The target was the addiction module toxin RelE from Bacteroidota: MKKQIEVALTDEADEFVEHLPPAVRKKIATAFEKTQAGHHGDWFKKLSSTEDLWEFRIDGPNHTYRLFAFWDSRGETETLVVCTHGLDKKTQKTPKADIAKAERIRRAYFS

The starting binder was a nanobody, numbered sequentially along its chain: DVQLVESGGGLVQPGGSLRLSCAASESLFRFISMAWYRQGPGEQRELVAVITSRGSTNYADSVKGRFTISRDNAKNMVYLLMSNLRPEDTAVYYCNRRLGGPWGQGTQVTVSS

Folding the sequences together gives this model.
């Protein structure tokens, strides 16, 4: 049997999502469900400039949303996708500062 | 703002049982791993039980076999069924996210004859 995939949110990631419009929260829930089912697609991609960071990509009517994440495969029965924080941005490019922030959170998580 | 409200505490005799409840306000609650913690008088807050979004559980050694954590994702609820209570289980019990966050007021459990 393969390990279950579980999405887990930090306090900061959860607070970010809770302040988003209901329609966007629904899209995020769908992305989480598909990821936990093991499906692949454009909603969840590895950041090519990094070794360990991933992002959820959620488009709203006037905004582009990102949830940064990393994998934690240390569990015997589950693999976690840990969401570090979210970003509401005007462009498709991921800012260097948010990549650095996600990496700091990841390092603290594993330390 | 996300809020967590604990309830169900009280005074109970050794060997007794209580069921604690935690109401959460998160719209994505079903994807959030939850935990119960407790803090006895003059003690550090300690982790008691964890339940993942899909229902996998883990317990502190001190409560294994006596406590059961559960969740109802439709109602945004987490529960802690405490059985065979001992005086050393006396504490304020808190629910929170497994990965941390703001604390609620907790619910007092007192085990005394």
């Amino acid at each position: 049997m393969k390990k279950q995939i579980e999405v887990a949110l930090t306090d900061e990631a959860d607070e970010f999502v809770e302040h988003l419009p209901p329609a966007v929260r629904k899209k995020i829930a769908t992305a989480f469900e598909k990821t936990q089912a093991g499906h692949h697609g454009d909603w969840f991609k590895k950041l090519s400039s990094t070794e360990d960071l991933w992002e959820f990509r959620i488009d709203g009517p006037n905004h582009t949303y990102r949830l940064f994440a990393f994998w934690d495969s240390r569990g015997e029965t589950e693999t976690l996708v840990v969401c570090t924080h979210g970003l509401d941005k005007k462009t498709q490019k991921t800012p260097k500062a948010d990549i650095a922030k996600a990496e700091r959170i990841r390092r603290a998580y594993f330390s | 703002d996300v809020q967590l409200v604990e309830s169900g505490g009280g005074l109970v005799q050794p060997g007794g049982s209580l069921r604690l409840s935690c109401a959460a306000s998160e719209s994505l609650f079903r994807f959030i791993s939850m935990a119960w913690y407790r803090q006895g008088p003059g003690e550090q807050r300690e982790l008691v039980a964890v339940i993942t979004s899909r229902g996998s559980t883990n317990y502190a050694d001190s409560v294994k076999g006596r406590f059961t954590i559960s969740r109802d994702n439709a109602k945004n609820m987490v529960y802690l069924l405490m059985s065979n209570l001992r005086p050393e289980d006396t504490a304020v019990y808190y629910c929170n996210r497994r990965l941390g966050g703001p604390w609620g007021q907790g619910t007092q459990v007192t085990v005394s004859s």

The target site combined a strand carrying E6, V7, A8 and L9 with two helical stretches. One displayed acidic D11, D14, E15 and E18 around V17; the other offered basic R25 and K26, nonpolar I28, A29 and F32, and polar E33 and Q36. All structures and outcomes here were model predictions, not experimental results. Mutations always refer to the binder, and the starting design served as the initial lead.

The first mutant, S56F/G101S, changed a CDR2 serine with no stable target contact and a CDR3 glycine that grazed target D11. The predicted call was reduced binding. No reliable pose emerged, and such sparse original contacts did not explain the loss.

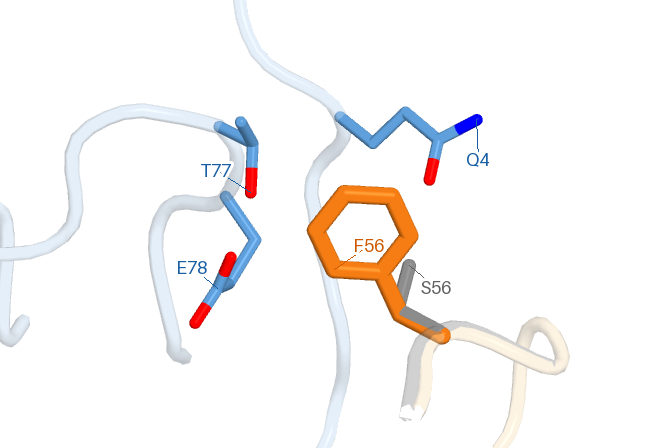
S56F is overlaid on the lead's pose near target Q4, T77 and E78, with the old side chain gray, the new one orange and target residues blue. Here and below, any dashes link polar atoms that lie close in one sampled model; the text goes by what most predictions agree on, which may be fewer bonds.

L28V/F31L shrank two CDR1 side chains: the leucine lay against target V17, I28 and A29, and the phenylalanine against target A29, F32, E33 and Q36. The computed verdict was weaker binding. The mutant could not be placed with confidence; trimming both residues may have left the hydrophobic patch underfilled.

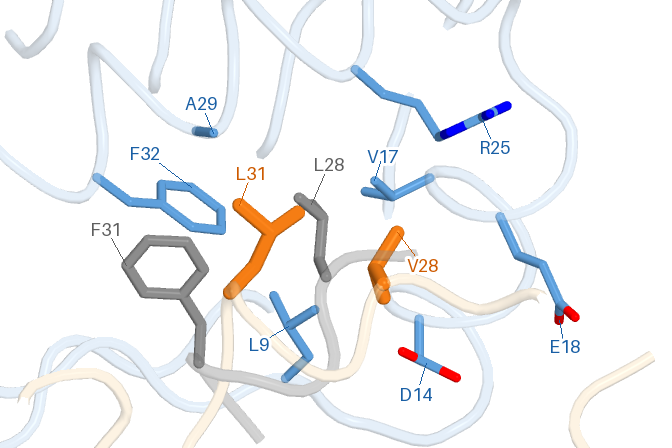
L28V and F31L are shown with target L9, V17, A29 and F32.

E26Y/G100K replaced a CDR1 glutamate that rested on target E18, close to the like charge of D14, and a CDR3 glycine that brushed target D11. Set against the current lead, it was predicted to bind better, and it became the lead. The pose shifted: binder Y26 hydrogen-bonded to target D14, binder L28 reached target F32, and binder F31 reached target V7. Binder K100 found no steady partner. Exchanging repulsion for a hydrogen bond plausibly helped, although the two mutations were not separated.

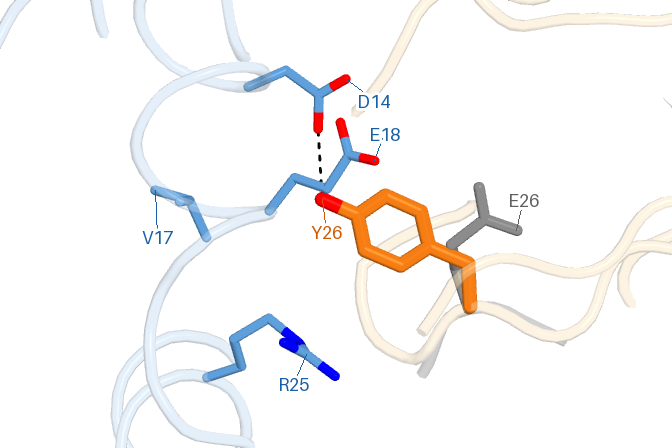
E26Y is shown with target D14, E18 and R25, the old binder overlaid on the new pose.

S27T/S53Q altered two lightly engaged serines, one in CDR1 near target R25 and A29, the other in CDR2 near target V7 and A8. Predicted binding moved upward, and both mutations were carried forward. Binder T27 remained peripheral, while Q53 packed against target A8, suggesting that the longer side chain made better use of the strand surface.

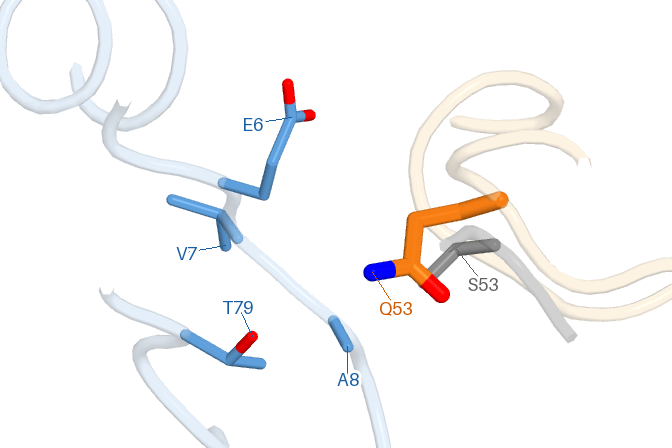
S53Q is shown with target E6, V7 and A8.

R30M/Q53Y removed a CDR1 arginine salt-bridged to target E33 and the glutamine on target A8. The pair appeared highly detrimental to modelled binding. Binder Y53 still covered target A8, but M30 only skimmed target E33 and Q36. The lost charge pair was the likelier cause, since methionine offers length without a positive tip.

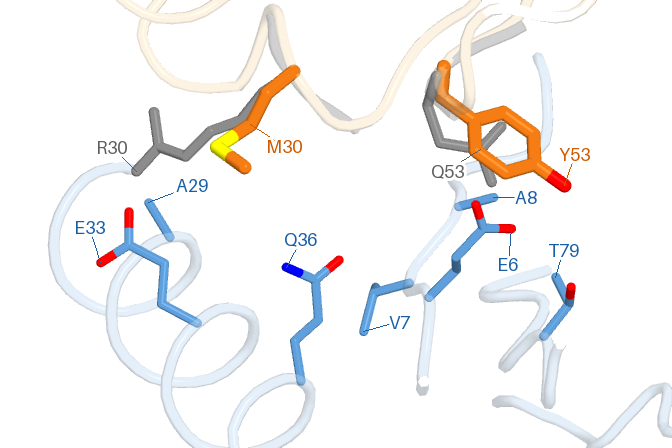
R30M and Q53Y are shown with target A8, E33 and Q36.

Y26K/L28I/R97H changed the tyrosine bonded to target D14, the leucine nestled among target L9, V17, I28, A29 and F32, and a CDR3 arginine salt-bridged to target D14 and E18. The prediction was a large loss of binding. No dependable pose was found. Histidine, shorter and mostly neutral, probably could not reproduce arginine's bridges, but any of the three mutations could have contributed.

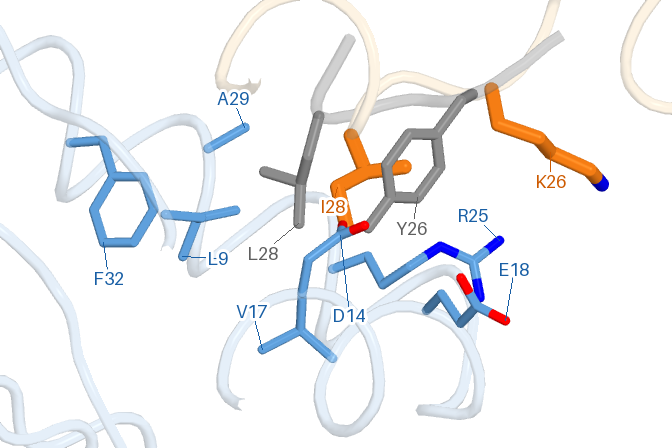
Y26K and L28I are overlaid on the lead's pose near target D14, V17, E18 and F32.

Y26E/Q53S/K100G restored three starting residues, replacing the tyrosine on target D14 and E18, the glutamine on target A8 and a lysine just touching target E15. The verdict was much poorer predicted binding, and the lead stood. The pose was uncertain, but returning a carboxylate to the acidic helix would be expected to revive repulsion.

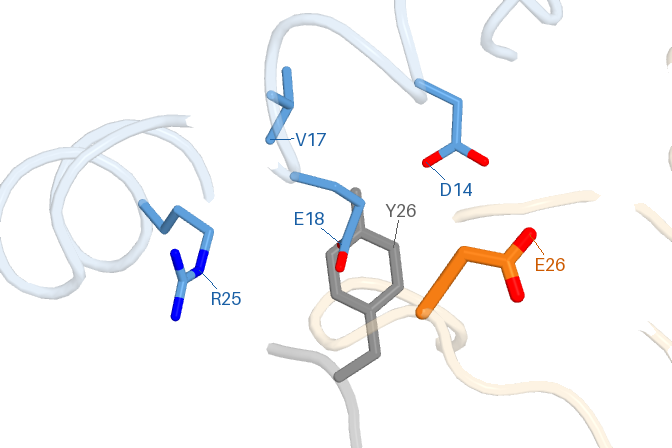
Y26E is shown with target D14, V17, E18 and R25.

L28F/R97N/K100N enlarged the leucine in the hydrophobic patch and neutralized both the arginine on target D14 and E18 and the lysine near target E15. Its computed binding was far inferior to the lead's. Binder F28 retained the patch contacts and N97 hydrogen-bonded to target D11, but the pose moved. Binder Y26 lost its bond to target D14, and binder F31 its backbone bond to target L9. Extra bulk and lost charge may together have displaced the loops.

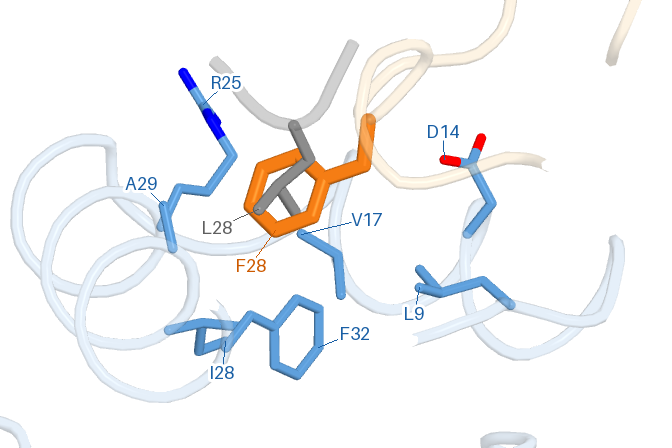
L28F is shown with target L9, V17, I28, A29 and F32.

F31L/R98K changed the phenylalanine, which packed against target V7, L9, A29 and F32, and a CDR3 arginine salt-bridged to target D11 and D14. Predicted binding fell steeply. No trustworthy pose remained. Because lysine preserved the charge, and F31L had already featured in a loss, the missing aromatic ring was the stronger suspect.

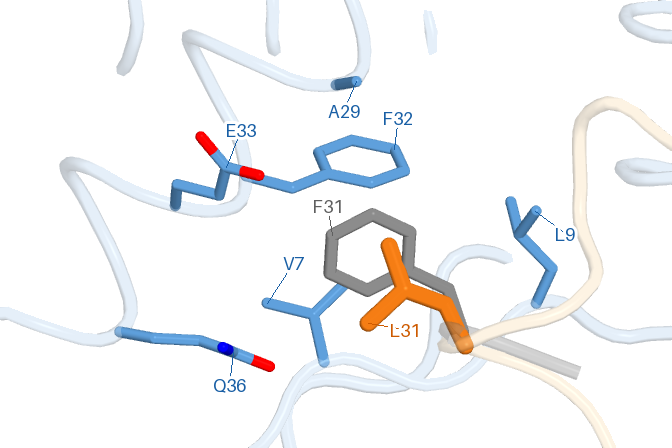
F31L is overlaid on the lead's pose near target V7, L9, A29 and F32.

Y26E/T27S/K100G reverted the tyrosine on target D14 and E18, the threonine grazing target R25, K26 and A29, and the lysine near target E15. The combination appeared strongly harmful to predicted binding. In a shifted pose, binder S27 hydrogen-bonded to target E18 and R25, but binder E26 again approached target D14, and binder R97 lost its bridge to target E18. The new hydrogen bonds seemingly could not offset the poorer charge match.

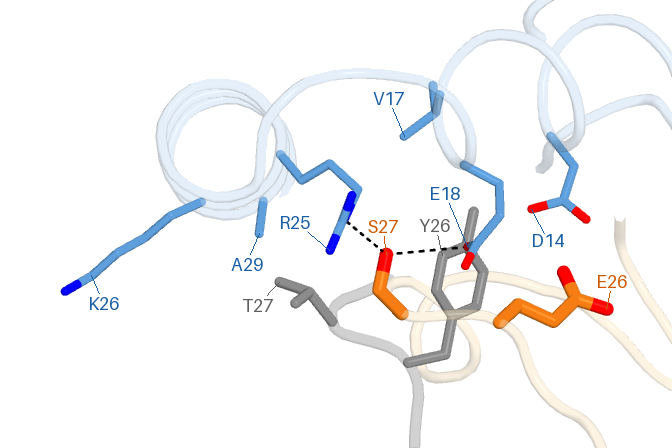
Y26E and T27S are shown with target D14, E18, R25 and K26.

L28M/K100T exchanged the leucine in the hydrophobic patch and the lysine beside target E15. The computed call was sharply reduced binding. Binder M28 kept most of the packing but missed target I28, and T100 had no lasting contact. The pose shifted and binder R54 lost its salt bridge to target E6, so the damage may have spread beyond the mutated positions.

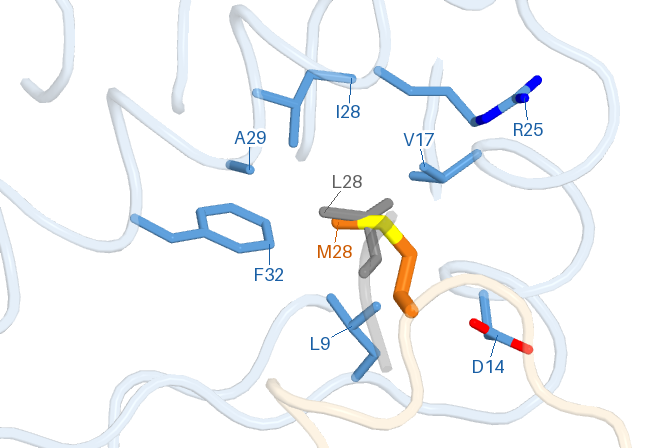
L28M is shown with target L9, V17, I28, A29 and F32.

Y26E/T27S replaced the tyrosine bonded to target D14 and the threonine near target R25, this time leaving binder K100 in place. The verdict was again much weaker predicted binding. No convincing pose was obtained. The lysine therefore did not rescue the pair, which pointed to CDR1 and most plausibly to the acid at position 26.

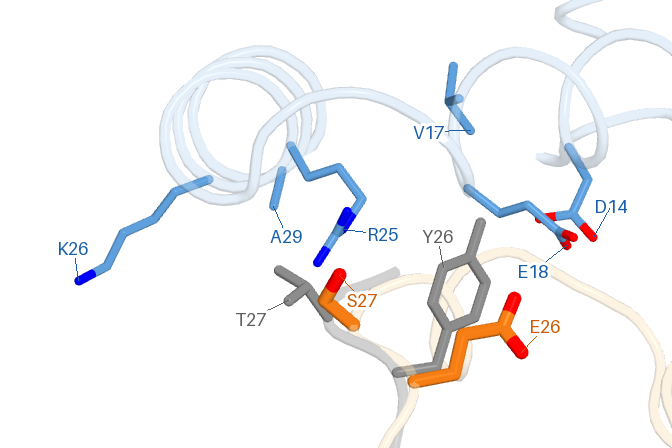
Y26E and T27S are overlaid on the lead's pose near target D14, E18 and R25.

Y26R/T27I/F31G changed the same tyrosine and threonine, along with the phenylalanine spanning target V7, L9, A29 and F32. Against the current lead, its modelled binding was far worse. It had no well-defined pose. Glycine presumably left a hydrophobic gap and loosened the loop, obscuring any effect of a positive charge at position 26.

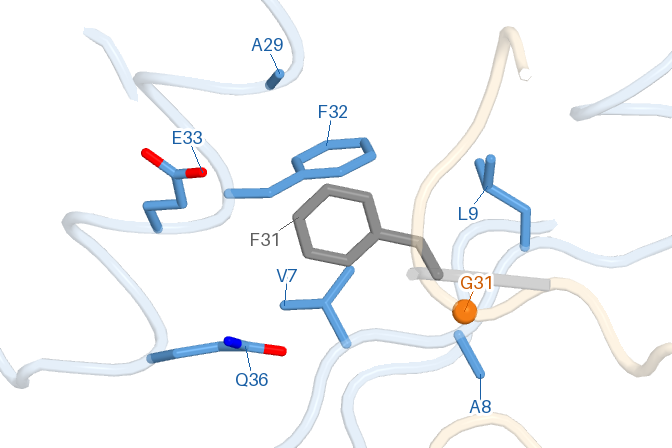
F31G is overlaid on the lead's pose near target V7, L9, A29 and F32.

Y26E/I32L altered the tyrosine on target D14 and E18 and a CDR1 isoleucine lying against target L9 and D14. Predicted binding went sharply downward. The complex could not be modelled confidently. Since every mutant restoring binder E26 had fared badly, little could be inferred about I32L.

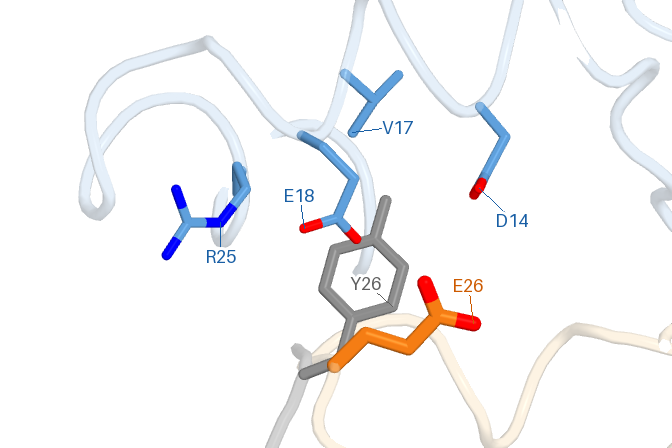
Y26E is shown with target D14, V17, E18 and R25.

R54G/R98F removed two arginines, one in CDR2 paired with target E6 and one in CDR3 paired with target D11 and D14. The pair appeared very damaging to computed binding. No reliable pose resulted, possibly because charge pairs on both the strand and the helix disappeared at once.

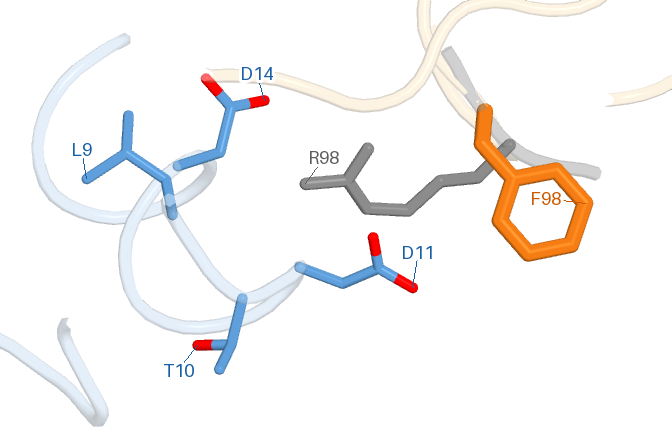
R98F is shown with target L9, T10, D11 and D14.

F31L/R54K/R98Y replaced those same salt-bridging arginines and the phenylalanine on target V7, L9, A29 and F32. The prediction was greatly reduced binding. The placement was again unresolved. Leucine at position 31 had now accompanied losses in several backgrounds, consistent with a need for the ring, though it was never tested alone.

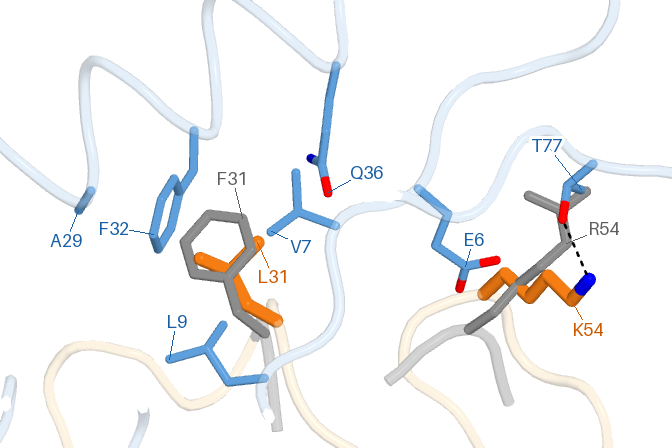
F31L and R54K are shown with target E6, V7, L9 and F32.

T27E/L28V/R98H changed the threonine grazing target R25 and K26, the leucine in the hydrophobic patch and the arginine bridging target D11 and D14. The computed verdict was improved binding, and this mutant became the lead. Binder E27 packed against target R25 and K26 and formed a salt bridge with R25. Binder V28 held target L9, V17 and A29, while H98 merely brushed target D11. Binder Y26 gained hydrogen bonds to the backbone of target D14 and E18. The new charge pair and better-seated tyrosine probably outweighed the lost contacts. Neither leucine at 28 nor arginine at 98 was indispensable in this combination.

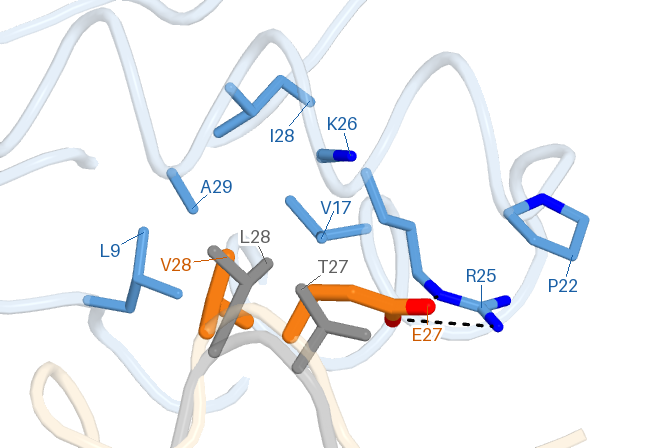
T27E and L28V are shown with target L9, V17, R25, K26 and A29.

R97Y/K100N replaced the arginine salt-bridged to target D14 and E18 and the lysine, now hydrogen-bonded to the backbone of target D11. Its predicted binding was inferior to the new lead's. Binder Y97 kept the packing and hydrogen-bonded to target E18, as did binder H98, while N100 only grazed target E15. Neutral hydrogen bonds apparently did not make up for two positive charges facing an acidic helix.

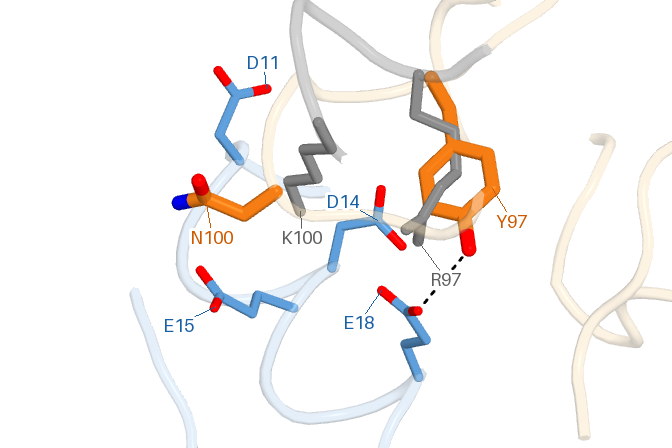
R97Y and K100N are shown with target D11, D14, E15 and E18.

Y26K/I32V changed the tyrosine, by now engaging target D14, E18 and R25, and the isoleucine on target L9 and D14. Predicted binding dropped steeply. No credible pose emerged. Lysine suited the nearby acids in charge but probably could not replace the ring's packing and hydroxyl bonds; the smaller valine may have added to the loss.

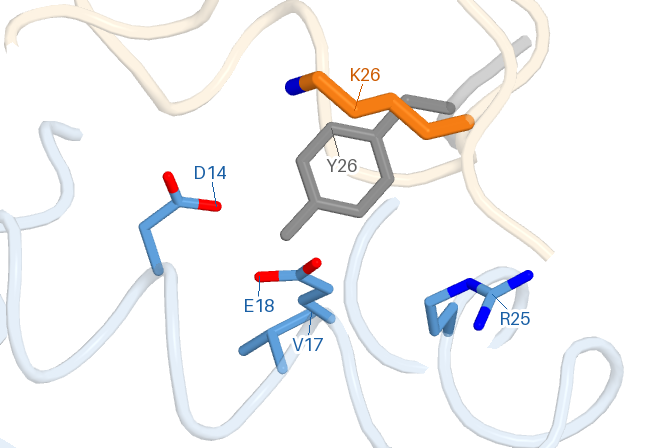
Y26K is overlaid on the lead's pose near target D14, E18 and R25.

The best design overall was therefore the T27E/L28V/R98H mutant, which differed from the start by E26Y/S27E/L28V/S53Q/R98H/G100K. It was predicted to bind far better than the starting nanobody, with moderate confidence in the modelled interface.

Its sequence was: DVQLVESGGGLVQPGGSLRLSCAASYEVFRFISMAWYRQGPGEQRELVAVITQRGSTNYADSVKGRFTISRDNAKNMVYLLMSNLRPEDTAVYYCNRHLKGPWGQGTQVTVSS

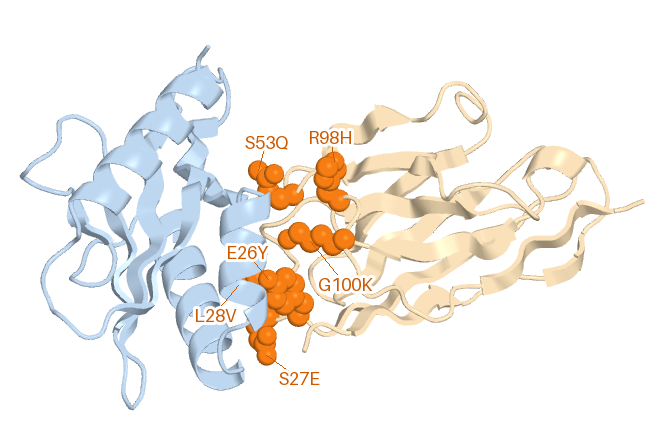
The final complex is shown with the target pale blue, the binder pale orange and the side chains that differ from the start as orange spheres.

The predictions favored a CDR1 matched closely to the surface beneath it: tyrosine at binder position 26 against target D14 and E18, and glutamate at 27 against target R25. Over the nonpolar patch around target L9, V17, A29 and F32, they favored valine or leucine at 28, phenylalanine at 31 and isoleucine at 32. Around that core, they favored arginines at binder positions 30, 54 and 97, facing target E33, E6/E78 and D14/E18 respectively, with glutamine at 53 on target A8 and lysine at 100 near target D11. Because mutations always came in groups, these individual preferences remained inferences. The combinations to avoid were those that put a charged residue at 26, shrank the ring at 31, placed phenylalanine or methionine at 28, or removed the arginines at 30, 54 or 97.